Biochemist: A lone histidine sits beside a largely hydrophobic helical patch on our target, an anti-sigma factor antagonist from the Terrabacteria group.

The target sequence is: MTEATATMDVRNVSQTASVIDIKGDLTADSEDVLMAAYGKAAGERTRAIVLNFSGLQYMNSGGIGLLVTMLVRATRQGQRLLAFGLSEHYRQIFELTSLDEAVEIHEGEHDALAAGGAA

The starting nanobody, numbered sequentially along its chain, is: EVQLVESGGGVVQPGGSLRLSCAASGFTDGILTMMWYRQAAGIERELIASIVLGGLIRYVDSVKGRFTISRDNSENTMYLQMNSLRAEDTGLYYCASLVFRDGGRPTPTYYYWGQGTLVTVSS

Modelled complex:
């Protein structure tokens, strides 16, 4: 393994909102890290989970598949997914796959948290 | 390279059903999304249904409740079950895929298209 796998730090901003700070490469190998981060972010009262992609260096189809799995799980729990920090390339991928209709894309953390009701 | 082959088109009466298939072959690693498009005469090709890796499914409103997309998890085959067909569903139905190919930063993407299968709904 010559490249760092993704790391994901969770910040519980309020009882209803959390941020996951994603760094490195998001691939199928990131399943355990992502699901652990989801578990830390998703409390019983959590309504919004914000994904911070500012540290993302690389994402492939396996990584998108994991995000969709997390989206399905979050939707069942009544949690909205929001995102910021996507590069133009990966933002375009979200648009091409229509993930931007299910994951709310914002320009920054403040905007994403405000949209998620954490103000 | 990904190659897509549609099948299952044909002639059916209004209210009838058809099941379309799209088989992907060749280099199929990295398929992110598989999609069905429809093109009626004189109209631009339109996306009607998609399925993203991990199971996210989307439909255009005109087919919701009548069409069902599914994907065979073992064969890279996508299906479109079309029920309650109407005359306005007549057209050429294309399978398409969006593929991420590993090895580039940022990850390169490619679109692949099938040749289309004709669906005719007539009395």
């Amino acid at each position: 393994m010559t490249e760092a796998t993704a790391t994901m730090d969770v910040r519980n901003v309020s009882q209803t909102a959390s941020v996951i700070d994603i760094k490195g490469d998001l691939t199928a190998d990131s399943e355990d890290v992502l699901m652990a981060a989801y578990g830390k972010a998703a409390g019983e009262r959590t309504r919004a989970i914000v994904l911070n992609f500012s540290g993302l260096q690389y994402m492939n189809s396996g990584g998108i598949g994991l995000l969709v799995t997390m989206l399905v799980r979050a939707t069942r729990q009544g949690q909205r997914l929001l995102a910021f920090g996507l590069s133009e390339h990966y933002r375009q991928i979200f648009e091409l796959t229509s993930l931007d209709e299910a994951v709310e894309i914002h320009e920054g953390e403040h905007d994403a948290l405000a949209a998620g009701g954490a103000a | 390279e990904v190659q897509l082959v549609e099948s299952g088109g044909g002639v059916v009466q209004p209210g009838g059903s058809l099941r379309l298939s799209c088989a992907a072959s060749g280099f199929t690693d990295g398929i992110l999304t598989m999609m069905w498009y429809r093109q009626a005469a004189g109209i631009e090709r339109e996306l009607i249904a998609s399925i993203v890796l991990g199971g996210l499914i989307r439909y255009v409103d005109s087919v919701k409740g009548r069409f069902t997309i599914s994907r065979d998890n073992s064969e890279n085959t996508m299906y479109l079950q079309m029920n309650s067909l109407r005359a306005e569903d007549t057209g050429l139905y294309y399978c398409a895929s969006l593929v991420f190919r590993d090895g580039g930063r940022p990850t390169p993407t490619y679109y692949y298209w099938g040749q289309g299968t004709l669906v005719t709904v007539s009395s």

Structural biologist: Every structure and outcome here is computed, with none measured at the bench. The nanobody's CDR1 and CDR2 loops lie against the target's helices, while CDR3 reaches that histidine, H89, and the target loop around Y58.

Biochemist: What should L32R/T33V/D102K in the nanobody do to target engagement?

Structural biologist: Probably weaken it, so the starting design remains our reference. There, binder L32 rests against target S61, I64 and T97, T33 grazes T97, and D102 hydrogen-bonds to target Y58 and N60. The candidate cannot be placed reliably. Arginine may suit that partly hydrophobic spot poorly, but its effect isn't isolated.

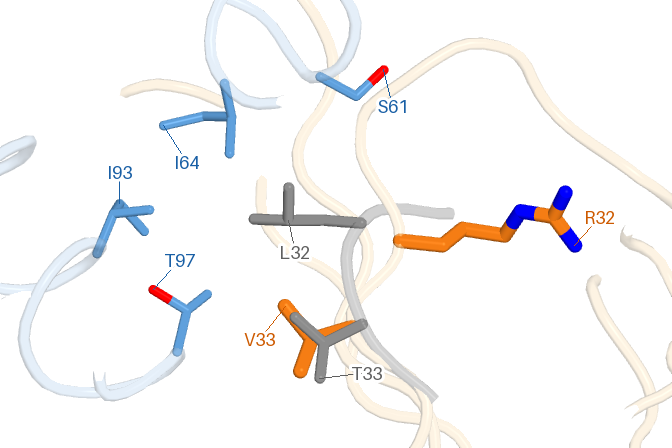
L32R and T33V are overlaid on the earlier pose near target S61, I64 and T97, with old side chains gray, new ones orange and target residues blue. Here and below, any dashes link polar atoms that lie close in one sampled model; a bond that most other predictions lack is treated as absent in the text.

Biochemist: Does T107P reduce affinity?

Structural biologist: No, predicted affinity rises, and this becomes the reference. In CDR3, threonine hydrogen-bonds to target Y90 and the M59 backbone. Proline gives those up, keeps the backbone bond to target H89 and nestles against Y58 and Y90, whose aromatic rings plausibly suit its nonpolar ring. Binder D102 also gains hydrogen bonds to target S61.

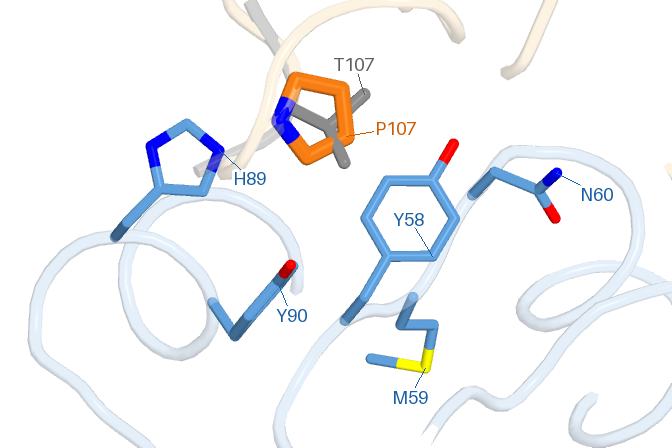
T107P is shown with target Y58, M59, H89 and Y90.

Biochemist: Is T33N/D102Y/P108T an improvement?

Structural biologist: No, modelled binding is neither better nor worse, so the reference stays. Tyrosine preserves the aspartate's contacts with target N60 and S61, suggesting that the charge is dispensable. Binder positions 33 and 108 only skim the target before and after.

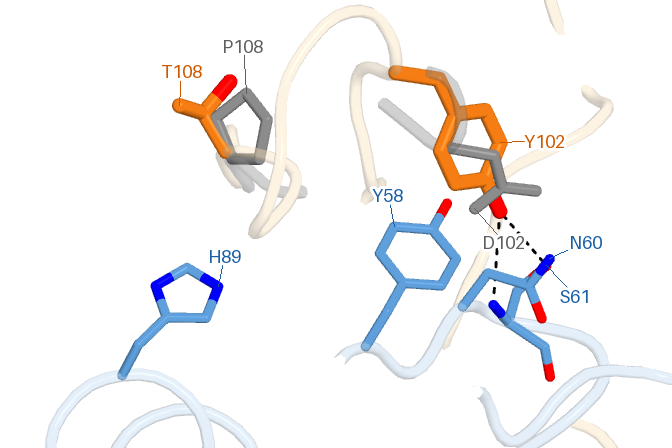
D102Y and P108T appear beside target N60, S61 and H89.

Biochemist: What do you expect from V52D/L53S/F100Y?

Structural biologist: Probably much weaker engagement. In the reference, V52 brushes target V68 and T97, L53 covers target S61 and G65, and F100 meets target N60, S61 and I93. All three replacements add polarity, which may be costly on this surface, though there is no trustworthy pose to check.

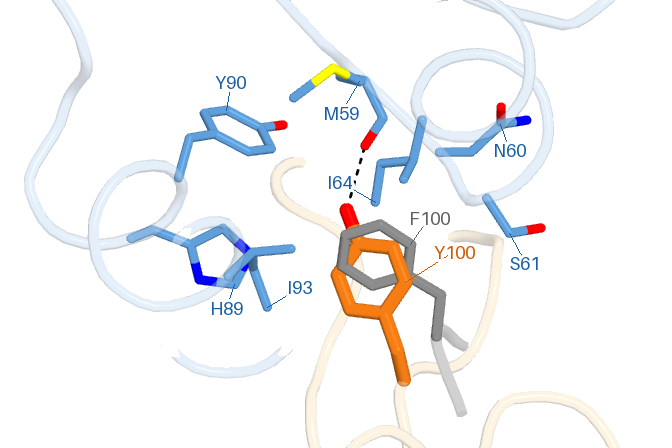
F100Y is drawn among target N60, S61, I64 and I93.

Biochemist: Does R105K lower affinity?

Structural biologist: Yes, predicted affinity falls. Lysine keeps this CDR3 position's salt bridge to target D25 and its contact with Y58, so the contacts don't explain the loss. Arginine's broad, flat guanidinium group may offer something beyond charge.

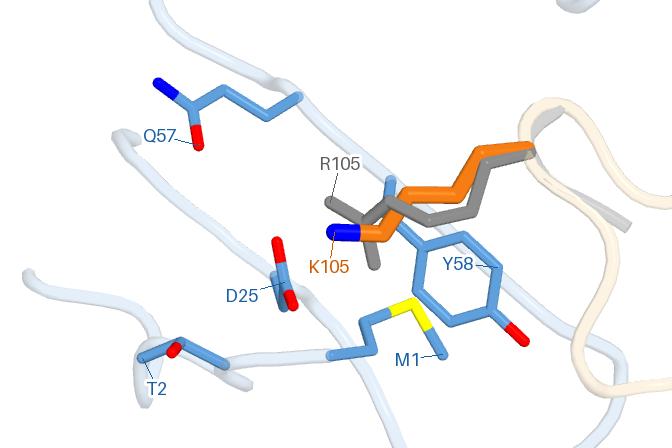
R105K is shown near target D25 and Y58.

Biochemist: Does R58N/F100W/T109L improve binding?

Structural biologist: No, it is a predicted regression. Binder position 58, in CDR2, loses its salt bridge to target E101. Tryptophan spreads onto target M59, I64 and Y90, but binder D102 loses its bonds to target S61. Leucine meets target I93 as threonine does. The wider contact apparently fails to repay the lost polar interactions.

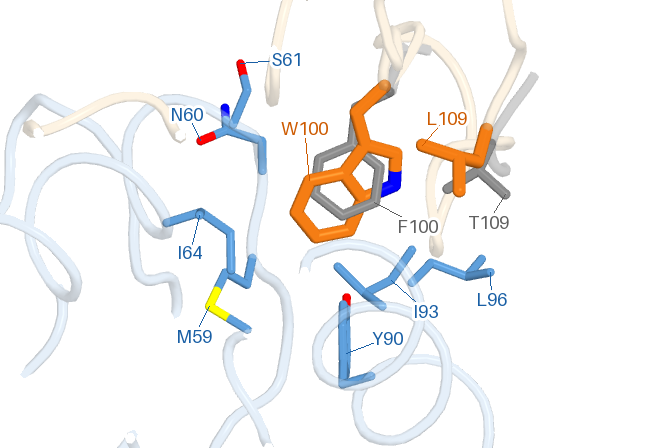
F100W and T109L appear with target M59, I64, Y90 and I93.

Biochemist: How would L53P/G54R/P107A affect engagement?

Structural biologist: It probably weakens greatly. The arginine gains a hydrogen bond to target T69, but proline at 53 leaves target S61 and only grazes G65 and V68. Alanine at 107 no longer lies against target Y58 and Y90. Losing close fit in two loops may outweigh the new bond.

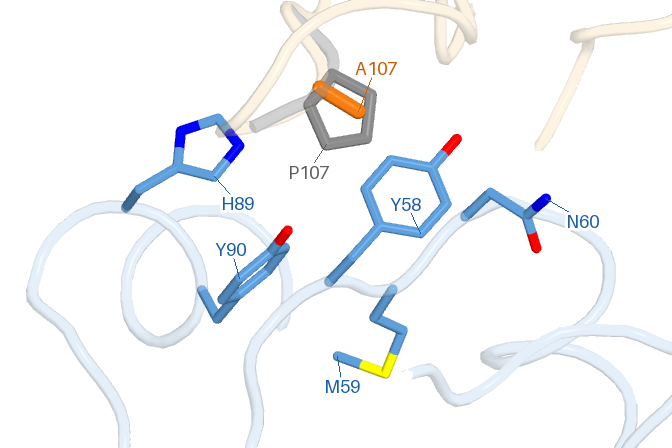
P107A is drawn beside target Y58, H89 and Y90.

Biochemist: Does R105W cost affinity?

Structural biologist: Yes, computed affinity drops. Tryptophan still leans on target Y58 but cannot form the salt bridge to D25, and binder L53 slips off target S61. Lost charge may contribute, although the lysine result shows that charge alone isn't enough.

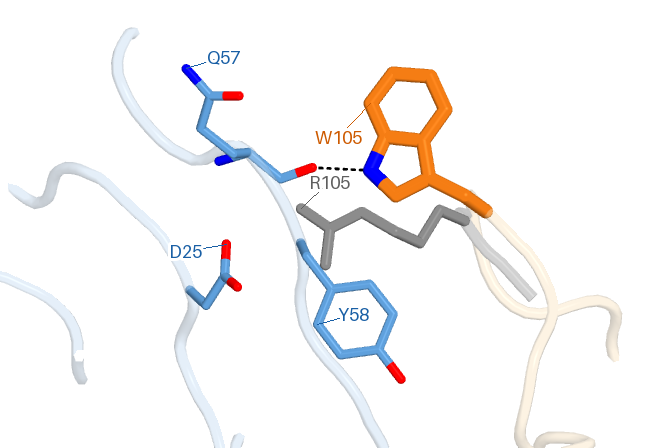
R105W appears near target D25, Q57 and Y58.

Biochemist: Would L53I bind better?

Structural biologist: Yes, it is a predicted improvement and joins T107P in the reference. This CDR2 residue keeps target S61 and G65 and now reaches I64 too. Isoleucine branches closer to the backbone than leucine, which may fit the same nonpolar bulk more snugly against the helix.

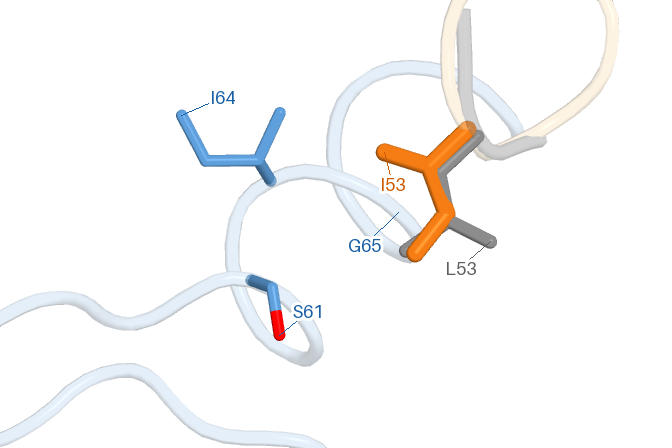
L53I is shown against target S61, I64 and G65.

Biochemist: What is the likely consequence of L32D/V52I/L56M?

Structural biologist: Far weaker predicted engagement, with no dependable pose. Binder V52 and L56 touch the target only lightly, around V68, and their replacements are conservative. Aspartate at 32 would put a charge where leucine meets target I64 and T97, making it the likeliest cause, though that is an inference.

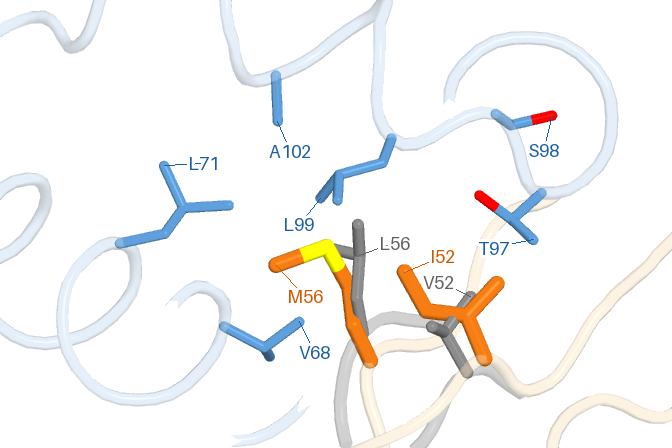
L56M and V52I are drawn near target V68, L71, T97 and L99.

Biochemist: Does P106N reduce affinity?

Structural biologist: Yes, it seems to in the prediction. Proline contacts target H89 and Y90, whereas asparagine keeps only H89. Its neighbours suffer too: binder R105 loses target D25 and Y58, and P107 loses Y90. Proline's rigidity may help position this version of CDR3.

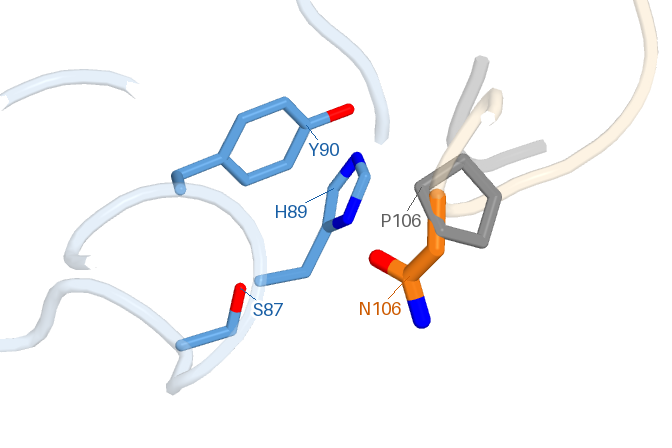
P106N appears with target S87, H89 and Y90.

Biochemist: Is P107A by itself an improvement?

Structural biologist: No, modelled binding regresses. The backbone hydrogen bond to target H89 survives, but the contacts with Y58 and Y90 disappear. With the replacement isolated, the likely explanation is that a methyl group cannot fill the space proline's ring occupies.

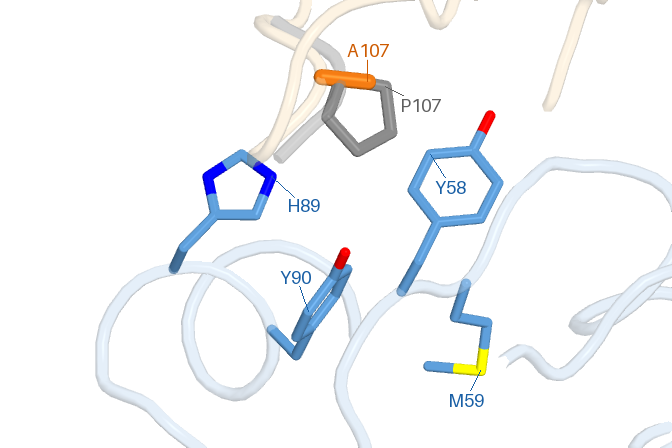
P107A is shown among target Y58, M59, H89 and Y90.

Biochemist: What would L32Y/T33H/G104E do to engagement?

Structural biologist: Probably weaken it sharply. Histidine gains a hydrogen bond to the backbone of target L96, and position 104 still just brushes target Y58. But tyrosine holds none of leucine's contacts with target S61, I64 and T97, and binder I53 loses its hold on the helix. The ring may be too bulky there.

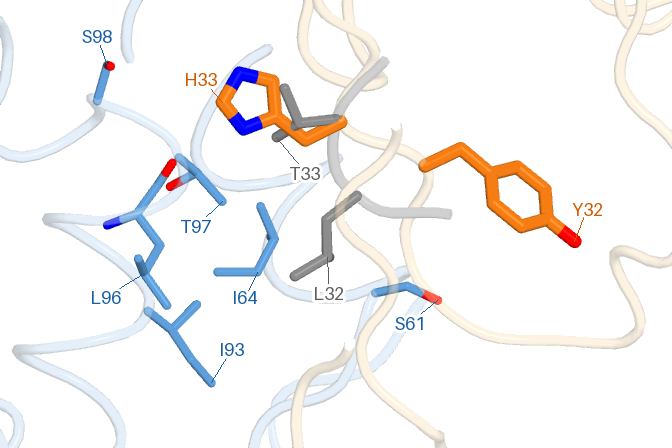
L32Y and T33H appear beside target S61, I64, L96 and T97.

Biochemist: Does R105Y/P106R/Y111K lower affinity?

Structural biologist: Yes, expected affinity falls steeply. Position 105 trades target D25 and Y58 for Q57, binder residues 106 and 107 both lose target Y90, and position 111 gives up a faint touch on target L96. Together, the replacements seem to loosen CDR3 from the target's tyrosines.

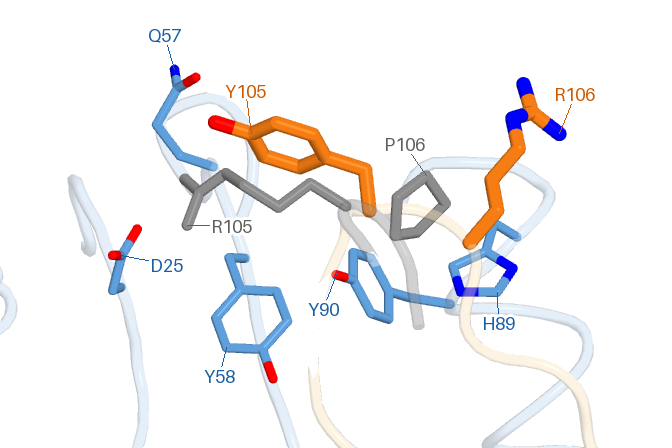
R105Y and P106R are drawn with target D25, Q57, Y58, H89 and Y90.

Biochemist: Does F100M/D102E/P106N improve binding?

Structural biologist: Yes, it is a predicted improvement, and all three enter the reference. Methionine keeps target N60 and I93 but sheds S61, I64 and Y90. Glutamate leaves target N60 and merely grazes Y58, while asparagine again keeps only H89. Binder R105 gains a backbone hydrogen bond to target Y90, but otherwise the contacts hardly explain the gain. Since P106N alone is unfavorable, its partners may offset it or let the loop settle differently.

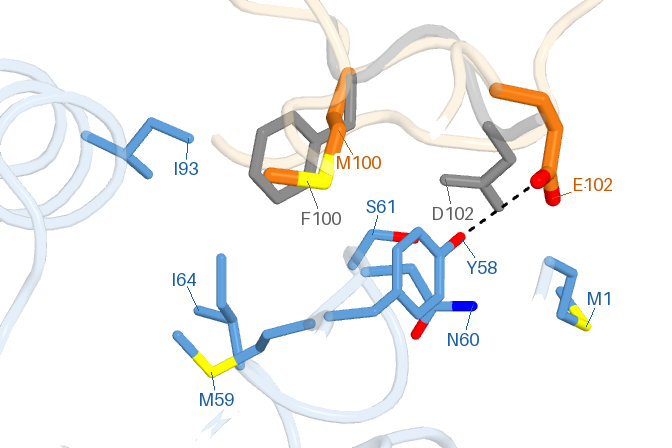
F100M and D102E are shown near target Y58, N60 and I93.

Biochemist: How should L56M alone affect engagement?

Structural biologist: Probably no change, so the reference keeps leucine. Leucine skims target V68, L71 and L99, while methionine sits more firmly on L99. This CDR2 position seems to accept either nonpolar chain.

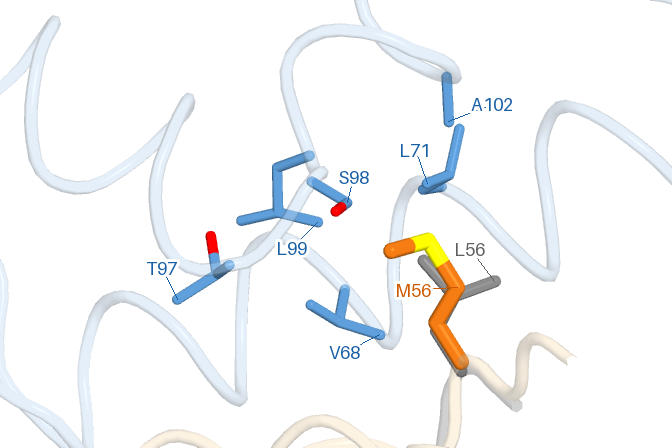
L56M appears beside target V68, L71 and L99.

Biochemist: Does G54T/L98F/P107V reduce affinity?

Structural biologist: Yes, predicted affinity drops a long way, and the candidate has no convincing placement. In the reference, binder G54 lies near target G65, V68 and T69, L98 meets target L96, and P107 fits against the tyrosines. Added bulk or loss of the proline ring could be responsible, but these can't be separated.

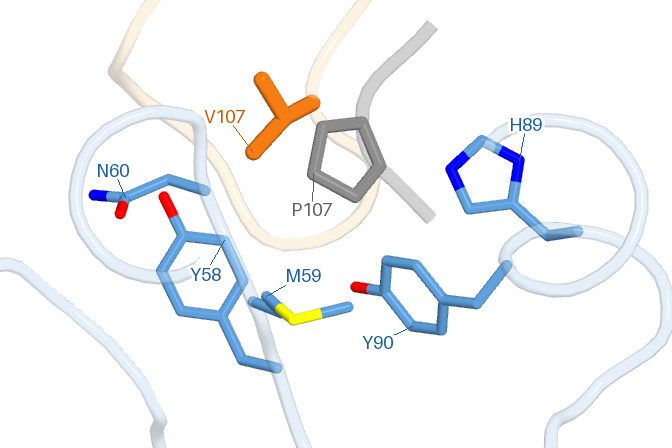
P107V is drawn with target Y58, H89 and Y90.

Biochemist: Which design comes out best overall?

Structural biologist: The one carrying L53I/F100M/D102E/P106N/T107P, which has a confidently modelled interface and is predicted to bind far better than the start.

Its sequence is: EVQLVESGGGVVQPGGSLRLSCAASGFTDGILTMMWYRQAAGIERELIASIVIGGLIRYVDSVKGRFTISRDNSENTMYLQMNSLRAEDTGLYYCASLVMREGGRNPPTYYYWGQGTLVTVSS

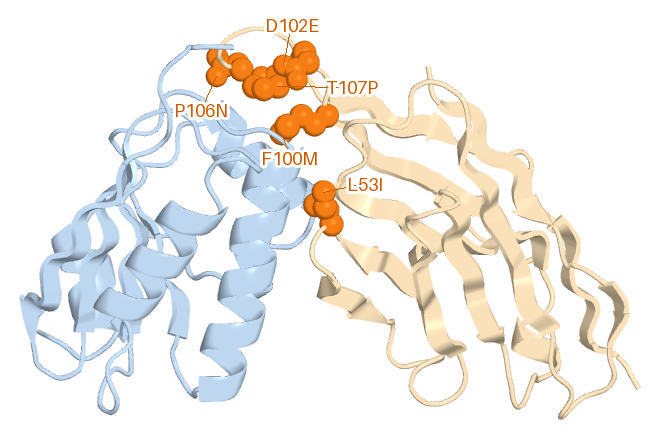
The whole final complex shows the target in pale blue and the binder in pale orange, with side chains that differ from the start as orange spheres.

Biochemist: So what does this target want from a binder?

Structural biologist: The predictions favor compact nonpolar side chains that fit closely. The clearest cases are isoleucine at 53, against target S61, I64 and G65, and proline at 107, against target Y58 and Y90 with a backbone bond to H89. Binder L32 covers target I64 and T97, L98 meets target L96, and M100 and T109 share target I93. M100, E102 and N106 are supported only as a set.

They also favor keeping binder R58, paired with target E101, and R105, where neither lysine nor tryptophan does as well. They argue against shrinking position 107 and, less certainly because those replacements come in groups, against charge or an aromatic ring at 32 and serine or proline at 53. An extra hydrogen bond doesn't appear to compensate when that close nonpolar fit is lost.